Biochemist: What are the two sequences?

Structural biologist: The target is the energy transducer TonB from Bacteroides: MKTLLSVIFFSFCFGAYSQKYETGKYFINEKKDTIYITPEQMPEFPGGLKNCMRFLSKNTKYLQELYKCTYYNGPQIRSIVQFTINEDGSISDIKLLKHFDCILDKEALRVISIMPKWKPGVHKGKVIKTQYSIPVTFRLL

The starting design is an 80-residue minibinder: EPELSSFSKMNSIEEMKKVLKKMLKAIKKSSDDPDVQKKADEIRKSVDKAKNKEELEELDDDTMDLEVDVLMAQMAEEEQ

Predicted structure:
Amino acid sequence: MKTLLSVIFFSFCFGAYSQKYETGKYFINEKKDTIYITPEQMPEFPGGLKNCMRFLSKNTKYLQELYKCTYYNGPQIRSIVQFTINEDGSISDIKLLKHFDCILDKEALRVISIMPKWKPGVHKGKVIKTQYSIPVTFRLL
Amino acid sequence: EPELSSFSKMNSIEEMKKVLKKMLKAIKKSSDDPDVQKKADEIRKSVDKAKNKEELEELDDDTMDLEVDVLMAQMAEEEQ
């Protein structure tokens, strides 16, 4: 069974999959901004999801050793980063959903912070803020 | 303290080859697709033959592209 986070992540990563969930879900943040989770049109990284994953892969640094990090059991070391894509395509509210409590946390935040502007989400003909989550994968040297 | 480094800043060809072979092994473990297995093996052969950092950087790009293809297929599979 997929977790709610996994389902939300894959839907946001594949814009076409947004139609499998009810559109229009949102929340109001502390700044009183309306942040959509499932807009009618999902935001898009320049060149699409494949380009997004390629960007992350090329820009993440290799880890030389895993000691002193909380190790996640699996074939790859993967962080999950959540952020807001603003109406102008800029990124804000960058937050880790999965922590390693080490240098990997800083690297995951860094690589998201250097992304180019996205095509923003659209709901009912209006450009809106959208919450997005994406995996950042680290390689052991 | 654990340290991070970039692939292009590694000091030796042997270290670069070792990293790529580890990545290719992980890719093969994560997918049963015969096309992925074949492509990973082809990249690995090229890694063994590589003579300089520039060739290994190109093979790193090829390896990343294969990893992205596997990730994309897994994400599509989980959405069904």

Biochemist: Where do they meet?

Structural biologist: The binder's N-terminal loop follows target residues Lys61 to Gln64, helix 1 approaches target Tyr62 and Leu141, and helix 3 lies against the lysine- and arginine-rich target helix spanning Leu49 to Lys58. All structures and binding effects here are computed predictions, not experimental measurements. Each round makes swaps in the template, the best binder so far.

Biochemist: Round 1 swaps Asp65 to Arg, Met72 to Gln and Ala76 to Gly. What do the originals touch?

Structural biologist: Asp65 pairs with target Arg54, Met72 rests on target Leu49 and Lys50, and Ala76 has no lasting contact. Predicted affinity is lower, with no reliable pose. Facing arginines may repel, though the swaps cannot be judged separately.

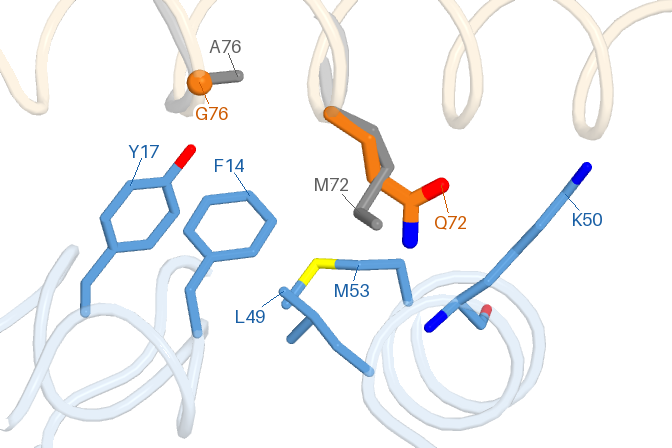
Met72 to Gln and Ala76 to Gly overlaid on the template's pose near target Leu49 and Lys50, with old side chains gray, new ones orange and target residues blue. In every panel, a dashed line is a polar contact in that particular model; some don't hold up in repeat predictions, and the text doesn't count them.

Biochemist: What about Ser30 to Asn?

Structural biologist: Ser30, in helix 1, has no steady hold on the target. Predicted binding is essentially unchanged. Asparagine makes no lasting contact either, and the template stays.

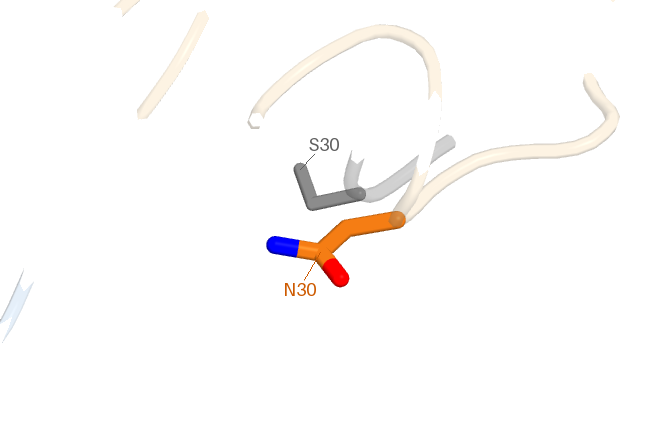
Ser30 to Asn, with no target residue close enough to draw.

Biochemist: Round 3 combines Glu1 to Tyr, Leu4 to Asn, Asp61 to Glu and Leu71 to Phe.

Structural biologist: Glu1 grazes the target, while Leu4 nestles among target Lys61, Leu63, Ile103 and Glu107. Asp61 pairs with target Lys58, and Leu71 meets target Met53. The variant is a poorer predicted binder, without a dependable pose. Polar asparagine may suit leucine's largely greasy niche badly.

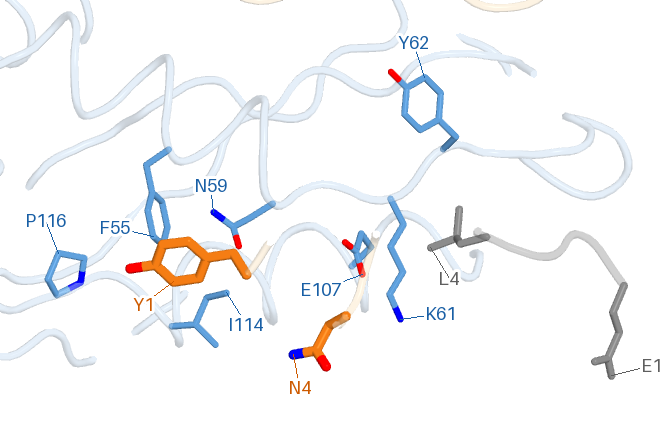
Leu4 to Asn and Glu1 to Tyr overlaid on the template's pose, with target Lys61, Tyr62 and Glu107.

Biochemist: And Glu1 to Ser, Ser5 to Val, Met23 to Arg and Ser30 to Asn?

Structural biologist: Glu1 and Ser30 contribute little contact. Ser5 hydrogen-bonds to target Tyr62, backbone to backbone, and Met23 lies against target Tyr62 and Arg139. The set is predicted to strengthen binding and becomes the template. The pose shifts: Val5 keeps the backbone bond and adds packing on target Gln64 and Leu141, while Arg23 hydrogen-bonds to target Tyr62 despite the like charge of target Arg139 nearby. Either addition could explain the gain.

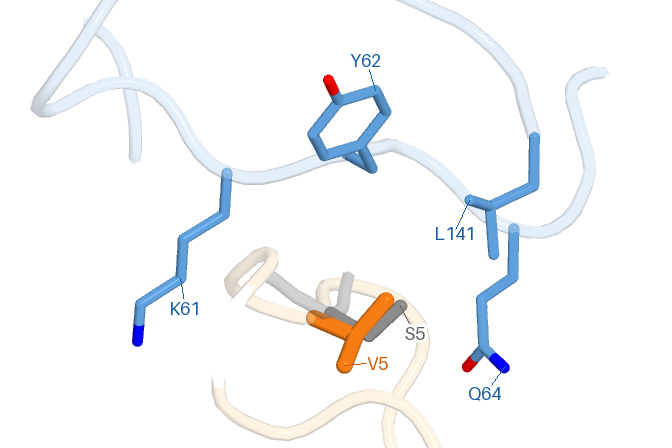
Ser5 to Val beside target Tyr62, Gln64 and Leu141.

Biochemist: Round 5 has Phe7 to Met, Glu15 to Gln and Lys22 to Ser.

Structural biologist: Phe7 leans on target Tyr62, Glu15 brushes target Leu141, and Lys22 hydrogen-bonds to the backbone of target Leu140. This scores below the template. Met7 and Gln15 keep similar contacts, but Ser22 loses its bond, probably for lack of reach.

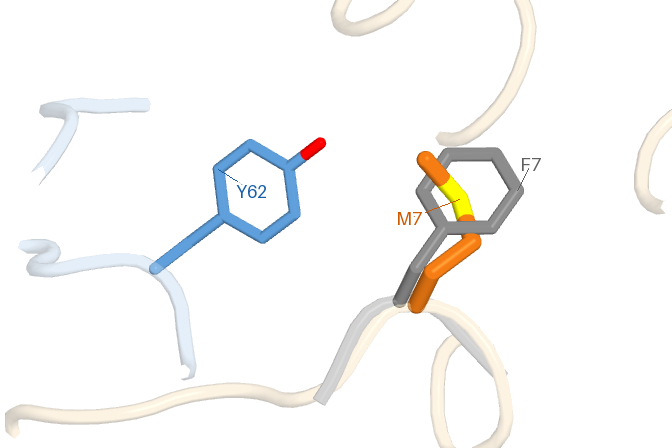
Phe7 to Met beside target Tyr62.

Biochemist: What happens with Pro2 to Val, Glu3 to Lys, Met64 to Phe and Asp69 to Gln?

Structural biologist: Pro2 skims target Gln64. Glu3 bonds to that residue's backbone, pairs with target Lys68 and touches target Ile103. Met64 covers target Arg54, Ser57 and Lys58, and Asp69 pairs with target Lys50. Predicted affinity is far lower, and the pose is uncertain. Removing acids that face lysines may contribute, as may phenylalanine's bulk.

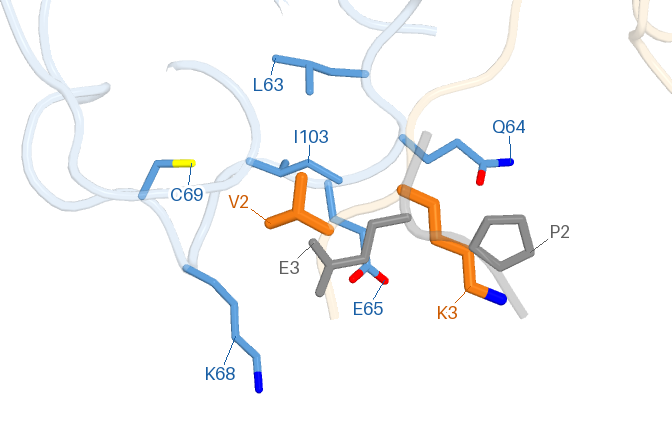
Glu3 to Lys and Pro2 to Val near target Gln64, Lys68 and Ile103.

Biochemist: Round 7 is Leu4 to Tyr alone.

Structural biologist: Leu4 occupies the niche formed by target Lys61, Leu63, Ile103 and Glu107. The swap is predicted to weaken binding. Tyrosine loses contact with target Glu107, and the binder's Lys22 hydrogen bond and Asp61 salt bridge disappear. The niche seems tailored to leucine's shape.

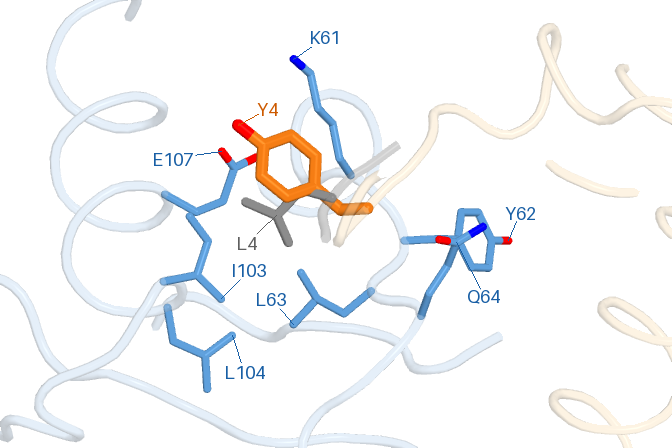
Leu4 to Tyr among target Lys61, Leu63, Ile103 and Glu107.

Biochemist: Suppose Leu4 to Tyr comes with Glu3 to Val, Met10 to Tyr and Glu79 to Asp?

Structural biologist: Besides the Glu3 and Leu4 contacts, Met10 touches target Tyr62 and Leu141, while Glu79 grazes target Ser6. The combination scores below the template. In a shifted pose, Tyr4 hydrogen-bonds to target Glu107 and Asp79 reaches target Phe9 and Cys13. That apparently cannot offset Val3 forfeiting the salt bridge and Tyr10 losing steady contact.

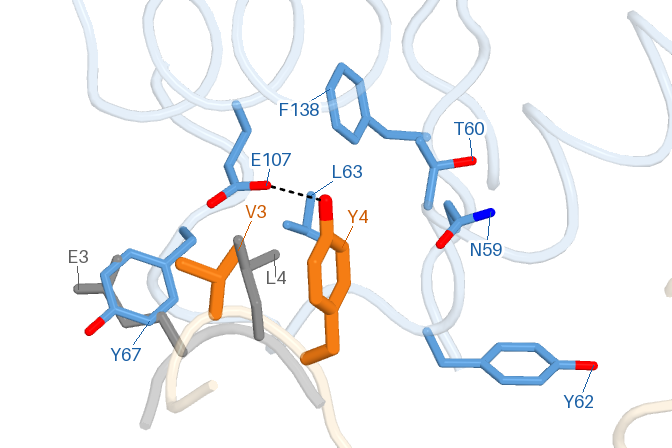
Leu4 to Tyr and Glu3 to Val near target Thr60, Leu63 and Glu107.

Biochemist: Round 9 brings Glu3 to Leu, Phe7 to Leu, Met72 to Ile and Glu79 to Phe.

Structural biologist: Glu3 pairs with target Lys68, Phe7 meets target Tyr62, Met72 spans target Leu49, Lys50 and Met53, and Glu79 is peripheral. Together the swaps are predicted to destabilize the complex. Leu3 trades the salt bridge for packing, and Ile72 retains only target Lys50, suggesting that methionine's length matters there.

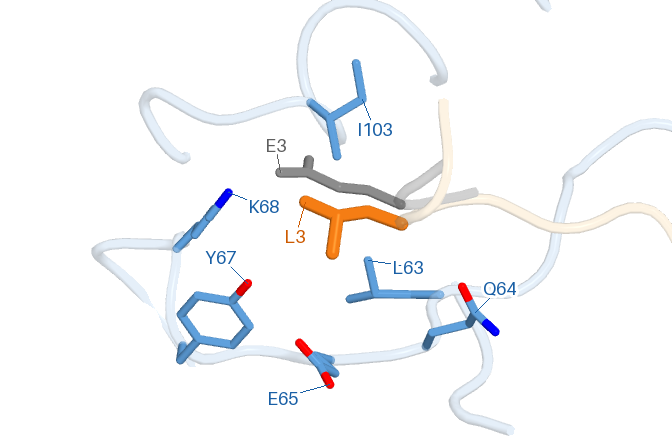
Glu3 to Leu near target Glu65, Lys68 and Ile103.

Biochemist: How about Met10 to Leu?

Structural biologist: Met10 bridges target Tyr62 and Leu141. The variant scores level with the template, which stays. Leucine keeps only target Leu141, but gains and losses elsewhere may balance.

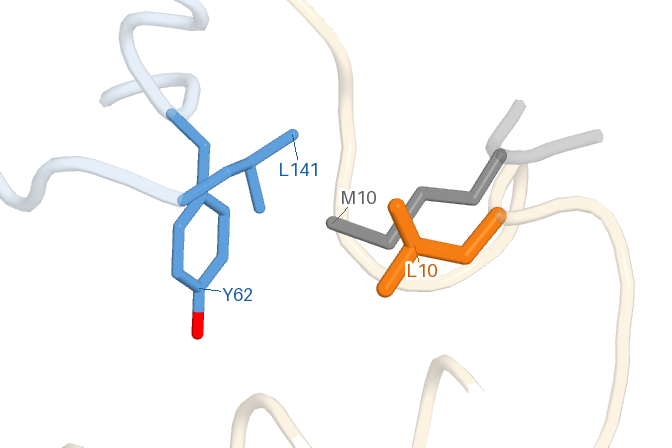
Met10 to Leu beside target Tyr62 and Leu141.

Biochemist: Round 11 has Leu4 to Met, Met10 to His, Asp65 to Glu and Asp69 to Gln.

Structural biologist: Leu4 and Met10 supply the loop's nonpolar contacts just described, while Asp65 and Asp69 pair with target Arg54 and Lys50. This is a much poorer predicted binder, with no trustworthy pose. Disturbing both loop packing and helix 3 charge pairs may be too much.

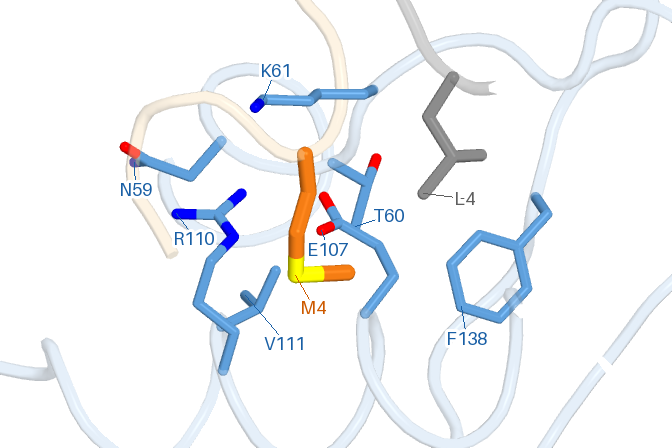
Leu4 to Met overlaid on the template's pose near target Lys61 and Glu107.

Biochemist: And Glu3 to Leu, Leu4 to Asn, Ser6 to Lys and Asp65 to Tyr?

Structural biologist: Glu3 and Asp65 form salt bridges, Leu4 fills its niche, and Ser6 brushes target Lys61. The variant scores far below the template and has no convincing placement. Losing the acids along with leucine's packing is a plausible cause.

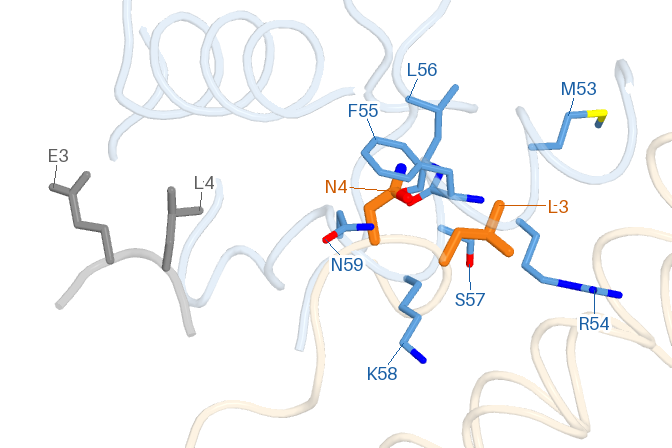
Leu4 to Asn and Glu3 to Leu overlaid on the template's pose, with target Arg54, Ser57 and Lys58.

Biochemist: Round 13 is Met64 to Ile.

Structural biologist: Met64, in helix 3, lies across target Arg54, Ser57 and Lys58. Predicted affinity is much higher, making this the template. Isoleucine touches the same residues, but binder Arg23 and Glu67 now hydrogen-bond to target Ser57, and Glu67 pairs with target Arg139. The shorter, stiffer side chain may let its neighbours close in.

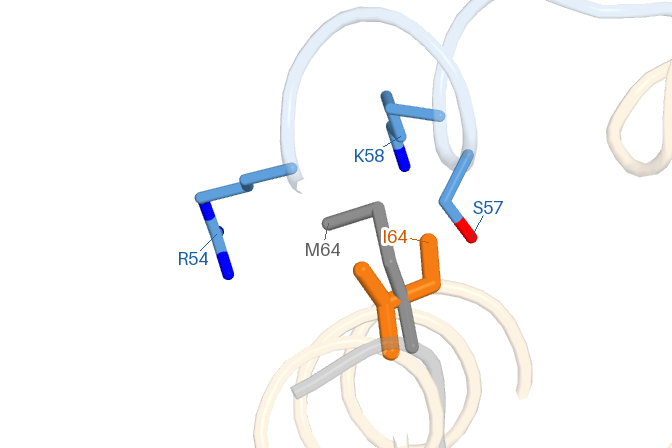
Met64 to Ile against target Arg54, Ser57 and Lys58.

Biochemist: What of Ile64 to Gln, Val68 to Glu and Met75 to Phe?

Structural biologist: Ile64 covers that same patch, Val68 touches target Lys50, Met53 and Arg54, and Met75 meets target Phe9, Leu49 and Met53. These swaps are predicted to weaken binding greatly, leaving no reliable pose. Although the target helix is basic, positions 64 and 68 probably need nonpolar groups against its side chains' hydrocarbon stems.

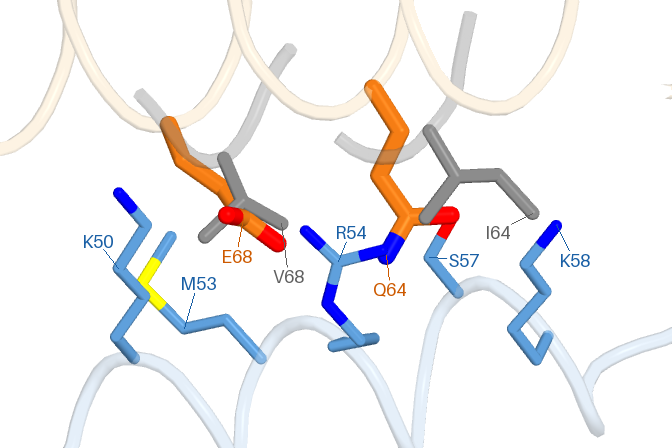
Ile64 to Gln and Val68 to Glu near target Met53, Arg54 and Ser57.

Biochemist: Round 15 has Glu3 to Tyr, Glu67 to Asp and Glu77 to Tyr.

Structural biologist: Glu3 now touches target Gln64 and Ile103, Glu67 engages target Ser57 and Arg139, and Glu77 grazes target Lys2. Predicted affinity is about the same, so the template stands. Tyr3 keeps the backbone bond and reaches target Tyr67, Asp67 retains only the salt bridge, and Tyr77 has no steady partner. The changes may offset each other.

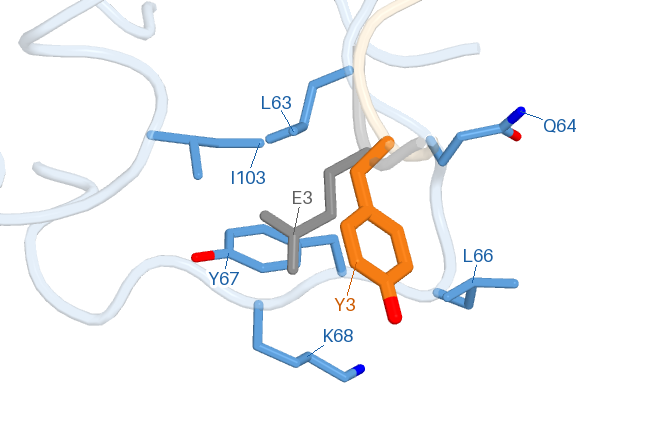
Glu3 to Tyr near target Gln64, Tyr67 and Ile103.

Biochemist: And Asp48 to Ser?

Structural biologist: Asp48, in helix 2, has no persistent target contact. Predicted binding holds steady, presumably because serine has none either. The swap is not kept.

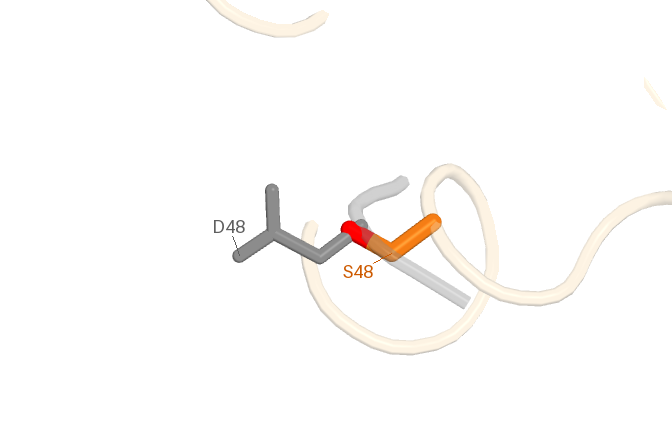
Asp48 to Ser, with no target residue within drawing range.

Biochemist: Round 17 combines Glu15 to Asp, Asp65 to Tyr, Glu67 to Arg and Glu77 to Lys.

Structural biologist: Glu15 and Glu77 only skim the target, whereas Asp65 and Glu67 pair with target Arg54 and Arg139. The set is predicted to destabilize the complex severely, and no firm pose emerges. Removing those acids and adding positive charge likely disfavors this basic surface.

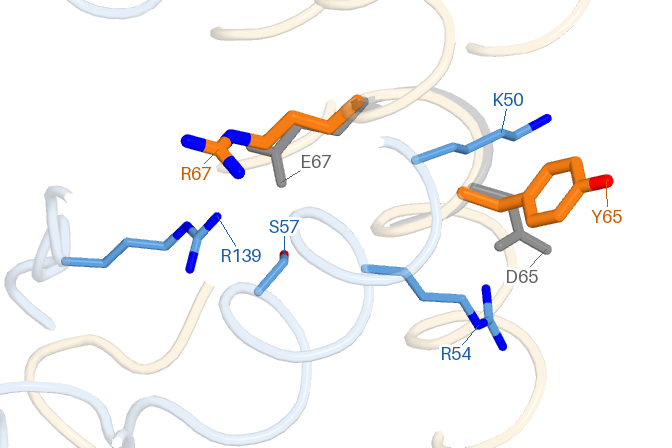
Glu67 to Arg and Asp65 to Tyr overlaid on the template's pose near target Arg54 and Arg139.

Biochemist: What about Glu15 to Gln, Val19 to Ala and Ala26 to Ile?

Structural biologist: Along helix 1, Glu15 brushes target Leu141, Val19 touches target Tyr62 and Leu141, and Ala26 has no stable contact. The variant is a better predicted binder and becomes the template. Gln15 remains marginal, Ala19 keeps target Tyr62, and Ile26 reaches target Pro75 and Gln76. That added packing may help, though no swap is isolated.

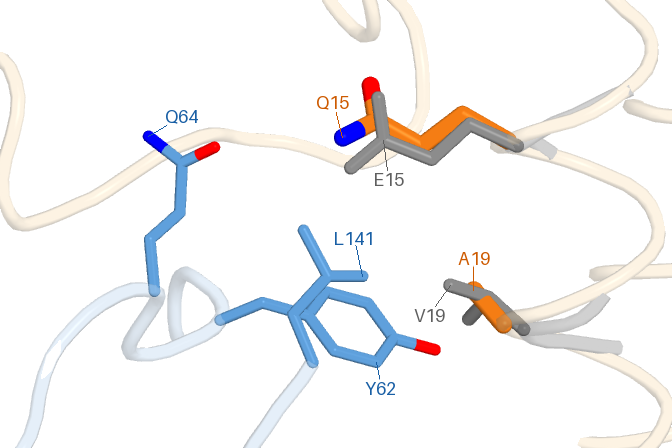
Val19 to Ala and Glu15 to Gln near target Tyr62, Gln64 and Leu141.

Biochemist: Which design is best overall?

Structural biologist: That one, carrying the swaps from rounds 4, 13 and 18. Its modelled interface is confident, and its predicted affinity far exceeds the starting design's: SPELVSFSKMNSIEQMKKALKKRLKIIKKNSDDPDVQKKADEIRKSVDKAKNKEELEELDDDTIDLEVDVLMAQMAEEEQ

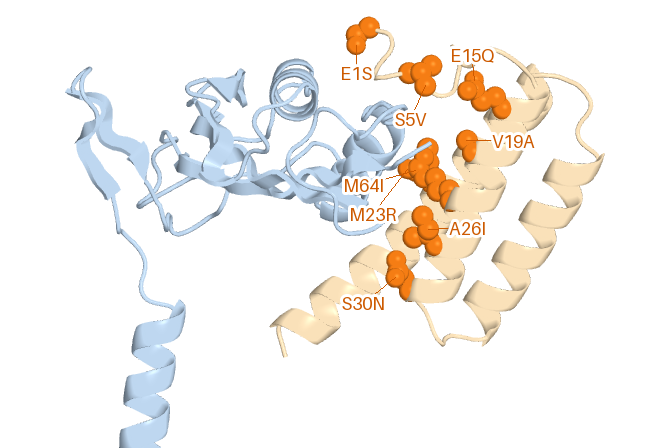
The final complex, with the target pale blue, the binder pale orange and side chains that differ from the start as orange spheres.

Biochemist: So what does this target want from a binder?

Structural biologist: The predictions favor a loop with backbone bonds from positions 3 and 5 to target Gln64 and Tyr62, Leu4 in its niche, and nonpolar residues at 5, 7 and 10. In helix 1, they favor long hydrogen-bond donors at 22 and 23, and possibly isoleucine at 26.

In helix 3, the clearest single preference is isoleucine over methionine at 64. It belongs to a nonpolar stripe with Val68, Leu71, Met72 and Met75, flanked by acids at 61, 65, 67 and 69 that meet the target's lysines and arginines.

Avoid tyrosine at 4 and, on the weaker evidence of combined swaps, other replacements for Leu4, polar residues in the stripe, and neutralizing or reversing those acids.